# Nanobody design against a fungal hypersensitive response-inducing protein

The target is a hypersensitive response-inducing protein from the leotiomyceta fungi, and the sequence used may represent one domain of it. The site combines β-strands with neighbouring loops, offering small hydrophobic side chains, accessible backbone and a few charges. The binder is a nanobody (VHH).

Target sequence: MKFSAVALFAAAASATAIFKVSDFTAACIAHSAQCSYEFNLASTSTGETTGVSCSAQVTSDGSLPAVTDGTCKESSRTWTVTKNDDGSLVLTASQQATPSSSSTGSHTIAASELEFQQTGASTQQVYTGAAAFVLTS

Starting nanobody: QVQLAETGGGLVQPGGARTLSCAASESLSNLLDIGWYRQAPGKPRELVAEIFLDGIINYGDSLKGRFTISRDNAANTVNLQMNNLAPEDTALYYCNALTARPGPSRYYWGQGTQVTVSS

The two are predicted to dock like this:
């Protein structure tokens, strides 16, 4: 008889918080070819809580699209959304830290946080998860 | 609505130590982060330390090495251990949290607790 249960610990110590996302919304519009992303983005390095407003409205097929050139209002911060084969999305944001380097963080939105909703004949994808999360490196 | 209550402030001698505590009115699991900011008279508010729901810790740049943040989920508190205190650490220390539960995210602030380091 053995009590050889070895607990596997995730090596969470390698992650660094780069940004906080708050008021996150993402939805495709019923009876429209448009989908939108909207969120607030705050840097952890400055300790800011006001952050900057980031958004995009993108033509798509009722599913939340990739975003390759996301911008934020009155800010040089940029962001992207990458679609994975498993139906998850990766939100990545960046800010220049020095003239030659950037701070970049990401968060994976699980497929279980994305729901297809039907409105009449229209089917559209909507984010249903928490409205705040951290982007890590 | 989250209420945050700071305790542990007061007068301390240079080189001394002090532990601040922040009690939250709801579970820490409902918060994306909880932590400490400080503001000295005539200076902008600055981040001291914050701890995220997933256990990641972020310290303010000028405070690394002397301060340690920890979370007690059972007591629903976040503690700041401050060591080797100096007059420049004199400030009003605020607890701050950002909610992560469904619905709009909100920042909440405590009323603050004063730490005074006198020579």
């Amino acid at each position: 008889m053995k009590f050889s249960a070895v607990a596997l610990f995730a090596a969470a110590a390698s992650a660094t918080a780069i940004f906080k996302v708050s008021d996150f919304t993402a939805a495709c519009i019923a009876h429209s070819a448009q989908c939108s992303y909207e969120f607030n983005l705050a840097s952890t390095s400055t300790g800011e809580t006001t952050g900057v407003s980031c958004s995009a409205q993108v033509t798509s097929d009722g599913s939340l699209p990739a975003v390759t050139d996301g911008t934020c209002k009155e800010s040089s911060r940029t962001w992207t959304v990458t679609k994975n084969d498993d139906g998850s999305l990766v939100l990545t944001a960046s800010q220049q830290a020095t003239p030659s380097s950037s701070s970049t963080g990401s968060h994976t939105i699980a497929a279980s946080e994305l729901e297809f909703q039907q409105t009449g004949a229209s089917t559209q994808q909507v984010y249903t998860g928490a409205a705040a999360f951290v982007l890590t490196s | 609505q989250v209420q945050l209550a700071e305790t542990g402030g007061g007068l301390v001698q240079p080189g001394g130590a002090r532990t601040l505590s922040c009690a939250a009115s709801e579970s820490l699991s409902n918060l994306l982060d909880i932590g400490w900011y400080r503001q000295a008279p005539g200076k902008p508010r600055e981040l001291v330390a914050e701890i995220f729901l997933d256990g990641i810790i972020n310290y303010g740049d000028s405070l690394k090495g002397r301060f340690t943040i920890s979370r007690d989920n059972a007591a629903n508190t976040v503690n700041l251990q401050m060591n080797n205190l100096a007059p420049e650490d004199t400030a009003l220390y605020y607890c701050n949290a950002l909610t992560a539960r469904p619905g709009p995210s909100r920042y909440y602030w405590g009323q603050g607790t004063q730490v005074t380091v006198s020579s």

Residues are numbered sequentially along each chain, without an antibody numbering scheme. All structures and effects described here come from computational prediction, with nothing measured.

In the starting model, binder Asp33 and Glu50 form salt bridges with target Lys20, while binder Phe52 lies against that lysine and target Ala17 and Val134. Binder Leu32 and Leu98 meet the strand surface around target Ala132. Hydrogen bonds run from binder Tyr37 and Asn58 to the backbone of target Gly47 and Thr44, respectively, and from binder Ser105 to target Asp23. Each trial is compared with the baseline, meaning the best design up to that point.

## Trial 1: Glu50Asp/Asn58Lys/Tyr107Leu

Glu50Asp/Asn58Lys/Tyr107Leu is predicted to diminish binding. The nanobody adopts a different pose, in which the shorter Asp50 lacks the salt bridge that framework Glu50 makes with target Lys20. Binder Lys58 gives up the hydrogen bond to target Thr44 and only grazes target Ala13, and binder position 107 moves from target Thr49 to Lys20. The loss of polar anchors may allow this shift, though no substitution can be singled out. The starting design remains the baseline.

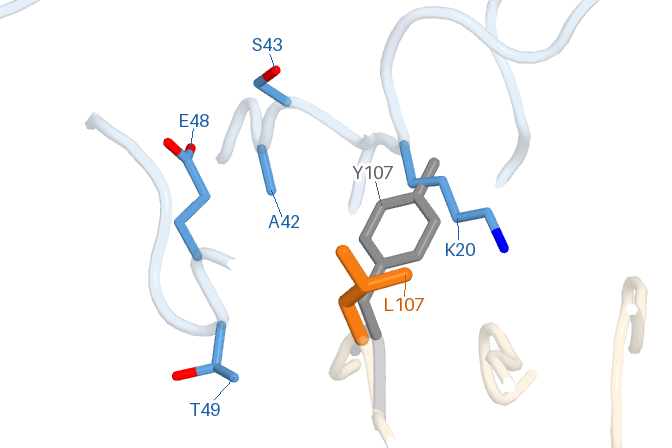
Tyr107Leu is shown with the old binder laid onto the new pose, the old side chain in gray, the new one in orange, and target Lys20, Ala42, Glu48 and Thr49 in blue. Each close-up shows one of several predicted models, with close polar atoms joined by dashes; the text follows the consensus of the predictions, so the two can differ.

## Trial 2: Phe52Thr/Asn58Lys/Pro104Tyr

Together, Phe52Thr/Asn58Lys/Pro104Tyr are expected to reduce affinity sharply. The variant cannot be placed reliably, so its contacts are unknown. In CDR2, threonine is probably too small to cover target Ala17, Lys20 and Val134 as the Phe52 ring does, and lysine may not reproduce the hydrogen bond of Asn58. Binder Pro104 has only a marginal contact with target Asp23 to lose. None of the substitutions is kept.

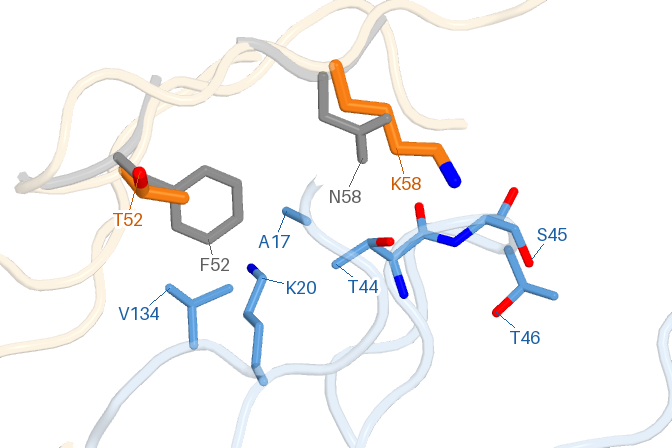
Phe52Thr and Asn58Lys appear near target Ala17, Lys20, Thr44 and Val134, with the variant laid onto the earlier design's pose.

## Trial 3: Asn58Tyr/Tyr107Gln

The pair Asn58Tyr/Tyr107Gln is predicted to diminish binding greatly, and no dependable arrangement of the complex emerges. A bulky ring replaces the compact amide that bonds to the backbone of target Thr44, while a flexible polar chain replaces the CDR3 ring resting on target Thr49. Either could loosen the hold on this target loop. The baseline is unchanged.

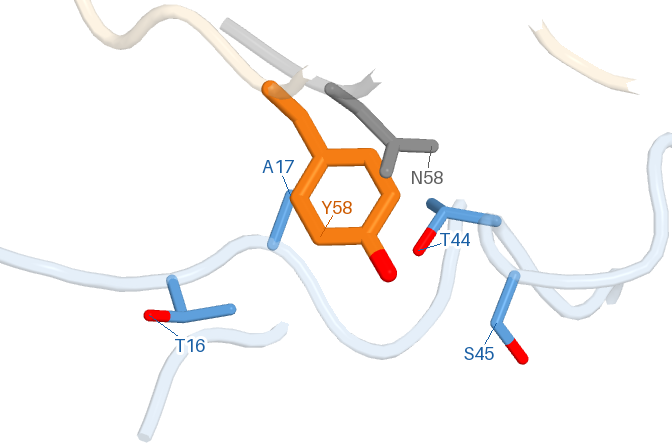
Asn58Tyr is shown beside target Thr16, Ala17, Thr44 and Ser45.

## Trial 4: Leu32Trp/Glu50Asp

Leu32Trp/Glu50Asp is expected to reduce affinity by a wide margin, leaving the nanobody's position uncertain. In the baseline, CDR1 Leu32 fits against target Ala132 and Phe133, where tryptophan may be too large. Aspartate keeps the charge of binder Glu50 but is a methylene shorter, so it may fail to reach target Lys20. Both substitutions are dropped.

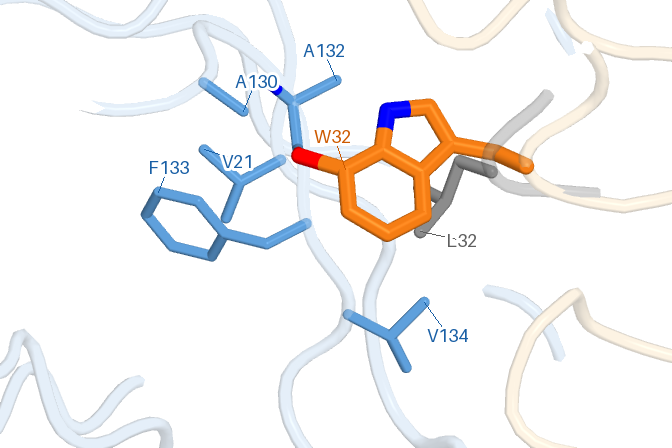
Leu32Trp is drawn with target Val21, Ala130, Ala132, Phe133 and Val134.

## Trial 5: Asn96Arg/Thr99Val/Tyr107Trp

In CDR3, Asn96Arg/Thr99Val/Tyr107Trp is predicted to diminish binding severely. No trustworthy pose is available to explain why. Binder Asn96 and Thr99 originally just brush target Thr49 and Ala132, respectively, and binder Tyr107 leans on the same threonine. Enlarging both positions 96 and 107 could crowd that spot, and arginine may bring positive charge near target Lys20. The starting design stays in place.

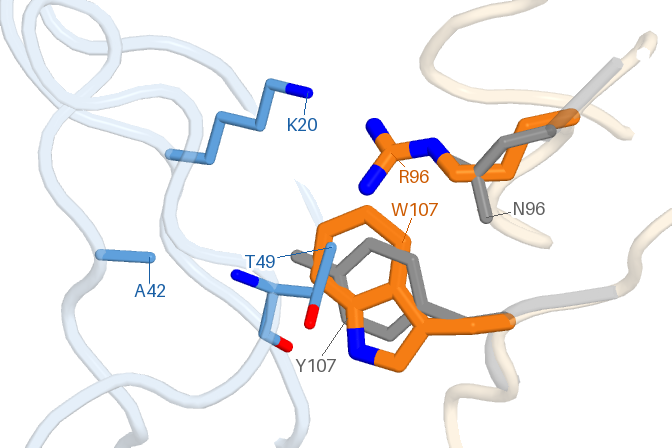
Tyr107Trp and Asn96Arg are shown with target Lys20, Ala42 and Thr49.

## Trial 6: Leu31Ile/Ile57Leu

The pair Leu31Ile/Ile57Leu is expected to enhance affinity. Neither position, in CDR1 and CDR2 respectively, holds a persistent target contact before or after. The difference appears in CDR3, where binder Ala100 gains a backbone-to-backbone hydrogen bond with target Ala131 and settles against target Ala132. Altered side-chain branching may adjust how the binder's loops sit, but the contacts do not establish that link. Both substitutions enter the baseline.

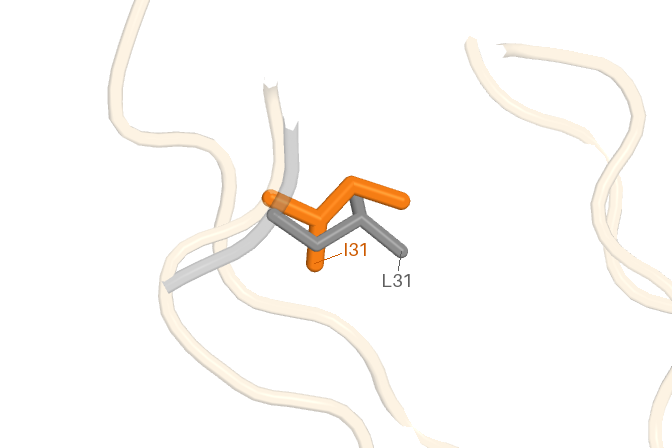
Leu31Ile is shown with no target residue close enough to be drawn.

## Trial 7: Asp33Thr/Phe52Thr/Leu98Ile

Against the updated baseline, Asp33Thr/Phe52Thr/Leu98Ile is predicted to diminish binding strongly, and the complex has no well-defined pose. The substitutions remove both an acid that pairs with target Lys20 and the ring that lies against it. They also put a β-branched side chain where binder Leu98 meets target Ser22 and Ala132. Disrupted packing on the strands is a plausible cause, although the individual effects cannot be separated. The variant is set aside.

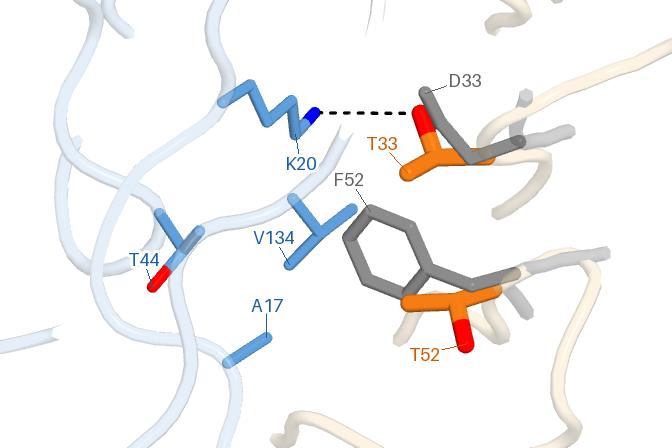
Phe52Thr and Asp33Thr appear with target Ala17, Lys20, Thr44 and Val134.

## Trial 8: Ile56Met

On its own, Ile56Met is expected to reduce affinity substantially. CDR2 Ile56 rests on target Ala15, and methionine keeps that contact while extending to target Val134 and Thr136. Binder Leu32 also gains contact with target Val134. These added contacts do not explain the result, and they show that touching more of the target need not improve a design. The baseline keeps Ile56.

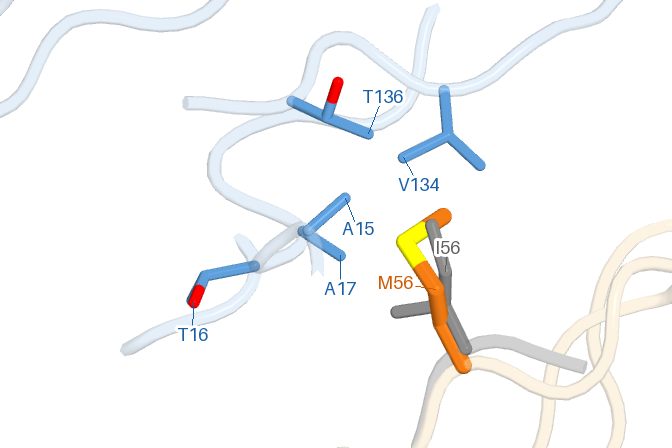
Ile56Met is shown among target Ala15, Thr16, Ala17, Val134 and Thr136.

## Trial 9: Asn58Lys

Asn58Lys, now tested alone, is predicted to diminish binding markedly. Lysine still lies against target Thr44, but the hydrogen bond to that residue's backbone is gone. A short amide apparently has the reach and geometry for this bond, which a long, charged side chain lacks. The substitution may therefore contribute to the losses in trials 1 and 2. Binder Asn58 is retained.

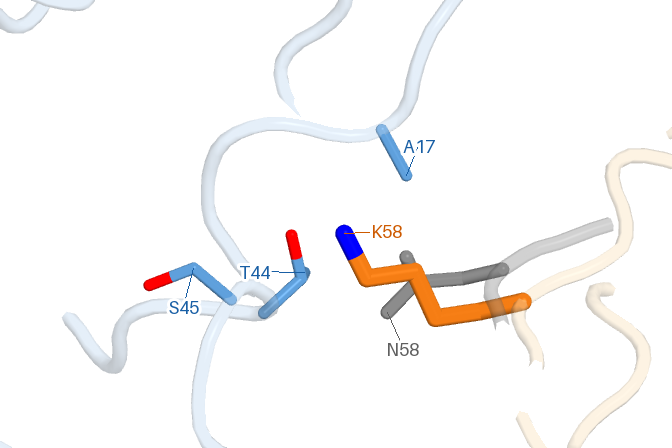
Asn58Lys is drawn next to target Ala17, Thr44 and Ser45.

## Trial 10: Ser105Ile

The CDR3 substitution Ser105Ile is expected to reduce affinity greatly. Binder Ser105 hydrogen-bonds with the backbone and side chain of target Asp23 while nestling against target Ser22 and Ala131. Isoleucine keeps no stable contact, and binder Ala100 also loses its packing against target Ala132. With more bulk and no hydroxyl, isoleucine probably displaces this stretch of the loop. It is not carried forward.

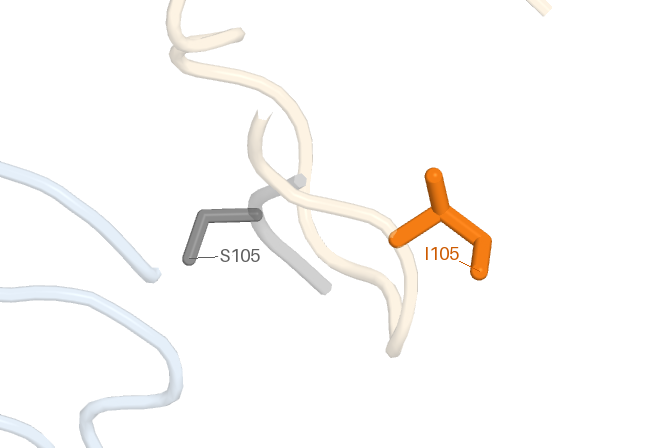
Ser105Ile is shown with the old binder laid onto the new pose and no target residue near enough to be drawn.

## Trial 11: Phe52Ile/Ile56Tyr/Asn58Thr

Within CDR2, Phe52Ile/Ile56Tyr/Asn58Thr is predicted to diminish binding steeply. The pose is too uncertain for new contacts to be read. Isoleucine is hydrophobic but lacks the flat face that binder Phe52 presents to the target strands, tyrosine adds bulk near target Ala15, and threonine may fall short of the backbone of target Thr44. Any of these could contribute, and the baseline stands.

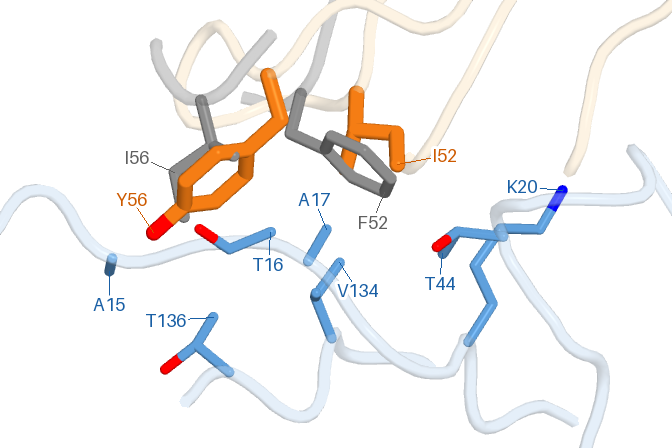
Phe52Ile and Ile56Tyr are shown with target Ala15, Ala17, Lys20, Val134 and Thr136.

## Trial 12: Phe52Gln/Ala100Gly

Phe52Gln/Ala100Gly is expected to reduce affinity severely, with no reliable placement of the nanobody. Glutamine puts a polar amide where the ring covers target Ala17, Lys20 and Val134. Glycine removes the methyl group that meets target Ala132, and its flexibility may weaken the backbone pairing with target Ala131. Neither substitution is adopted.

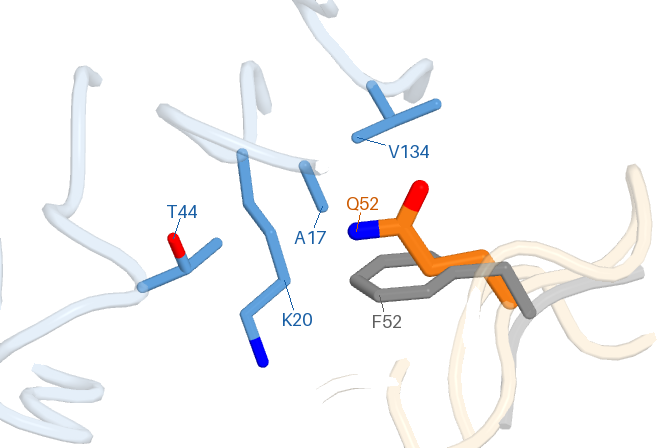
Phe52Gln appears near target Ala17, Lys20, Thr44 and Val134, with the variant laid onto the earlier design's pose.

## Trial 13: Asp33Ser/Arg101Tyr/Arg106Asp

Together, Asp33Ser/Arg101Tyr/Arg106Asp are predicted to boost binding. In CDR3, Tyr101 rests against target Ala130, which Arg101 only skims. Binder Ser33 gives up the salt bridge and hardly reaches target Lys20, position 106 has no lasting contact in either form, and binder Ser105 loses its packing against target Ser22.

A flat ring over a small alanine is a plausible source of the gain, but this trial does not isolate it. The acid at binder position 33 is evidently dispensable in this combination, perhaps because binder Glu50 can still pair with the lysine. All three substitutions join the baseline.

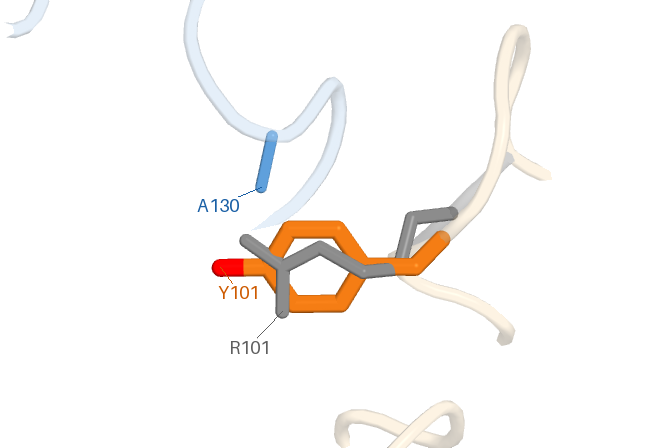
Arg101Tyr is shown beside target Ala130.

## Trial 14: Asp54Gln

Asp54Gln is expected to leave affinity about the same. Both side chains make only glancing contact with target Val134. This CDR2 position seems to lie at the rim of the interface, where removing a charge and lengthening the chain matters little. The baseline keeps Asp54.

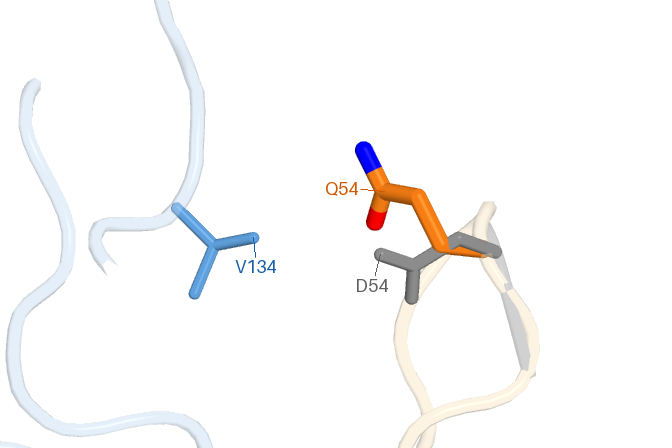
Asp54Gln is drawn with target Val134.

## Trial 15: Gly103Arg

The CDR3 substitution Gly103Arg is predicted to boost binding. Glycine scarcely meets target Ala131, whereas arginine lies along it and hydrogen-bonds to the backbone of target Phe24 and Gly129. Its long chain and guanidinium donors are well suited to reaching backbone carbonyls, which probably explains the gain without any need for an acidic partner.

Elsewhere, binder Trp109 gains packing against target Thr49, binder Ile56 loses contact with target Ala17, and binder Ser105 loses its bond to the side chain of target Asp23. Arg103 becomes part of the baseline.

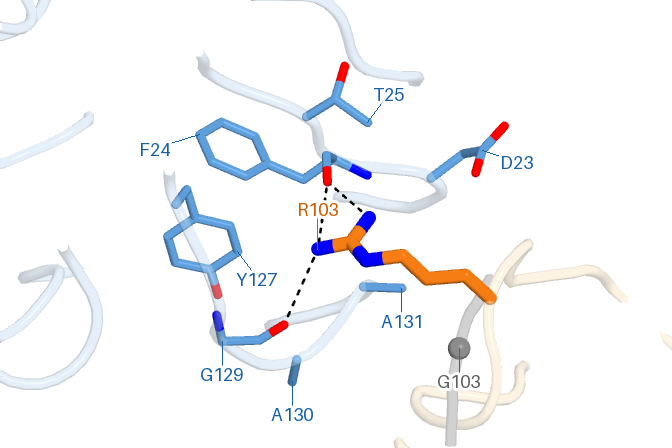
Gly103Arg is shown among target Asp23, Phe24, Thr25, Tyr127, Gly129 and Ala131.

## Trial 16: Pro104Ser

With Pro104Ser, predicted binding is essentially unchanged. The position exchanges a faint contact with target Asp23 for an equally faint one with target Ala131. Backbone pairing with that alanine passes from binder Ala100 to Tyr101, which loses its packing and hydrogen bond with target Ala130. Meanwhile, binder Ala100 gains packing against target Ala132, and binder Ser105 recovers its bond to the side chain of target Asp23. Gains and losses appear to cancel, and Pro104 stays.

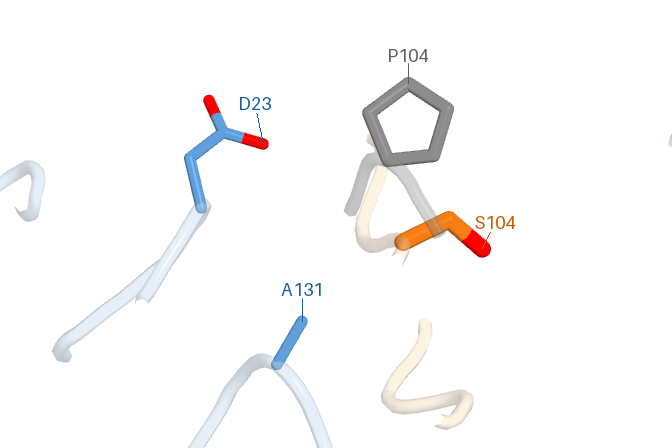
Pro104Ser appears with target Asp23 and Ala131.

## Trial 17: Phe52Tyr/Ile56Val/Ser105Asp

Phe52Tyr/Ile56Val/Ser105Asp is expected to reduce affinity sharply. Binder Tyr52 preserves the contacts of phenylalanine, and Val56 touches target Ala15, Thr16 and Ala17. Binder Asp105 still bonds to the backbone of target Asp23 and sits against target Ser22, Ala131 and Ala132, but its negative charge now lies close to that of Asp23. Binder Ala100 also loses its backbone bond to target Ala131. Charge repulsion is a likely cause, although the CDR2 substitutions cannot be cleared. The baseline is retained.

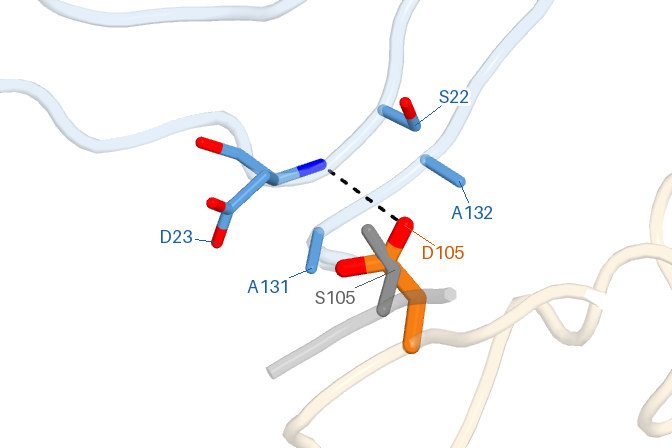
Ser105Asp is shown with target Ser22, Asp23, Ala131 and Ala132.

## The final design

The best design is the one from trial 15, which carries Leu31Ile/Asp33Ser/Ile57Leu/Arg101Tyr/Gly103Arg/Arg106Asp. Its interface is modelled with confidence, and the combined substitutions are predicted to boost binding greatly over the start.

Final nanobody: QVQLAETGGGLVQPGGARTLSCAASESLSNILSIGWYRQAPGKPRELVAEIFLDGILNYGDSLKGRFTISRDNAANTVNLQMNNLAPEDTALYYCNALTAYPRPSDYYWGQGTQVTVSS

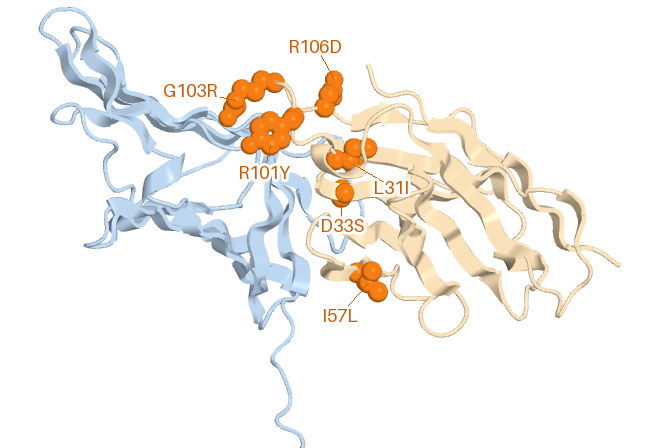
The whole final complex is shown with the target in pale blue, the binder in pale orange and the side chains that differ from the start as orange spheres.

## What this target wants from a binder

The predictions favor hydrogen bonds to the target's backbone, made by side chains of suitable length. The clearest cases, each supported by a single substitution, are binder Asn58 at target Thr44, a small Ser105 at target Asp23, and a long Arg103 reaching target Phe24 and Gly129. Binder Ala100 and Tyr101 extend this pattern along target Ala131 and Ala130.

Over the strands, the favored designs keep an aromatic ring at binder position 52, leucines at 32 and 98, and Glu50 as the partner of target Lys20. Binder Tyr37, Leu47, Tyr107 and Trp109 line the target loop around Gly47 and Thr49. Support for these choices is less direct, since they either change only in combinations or are never varied.

The predictions argue against lysine at binder position 58, methionine at 56 and isoleucine at 105. With less certainty, they also disfavor an acid beside target Asp23, shortening binder Glu50, removing the ring at 52, and adding bulk at 32, 96 or 107. Overall, they favor preserving the CDR2 contacts while extending CDR3 onto the target loop from Gly129 to Ala131.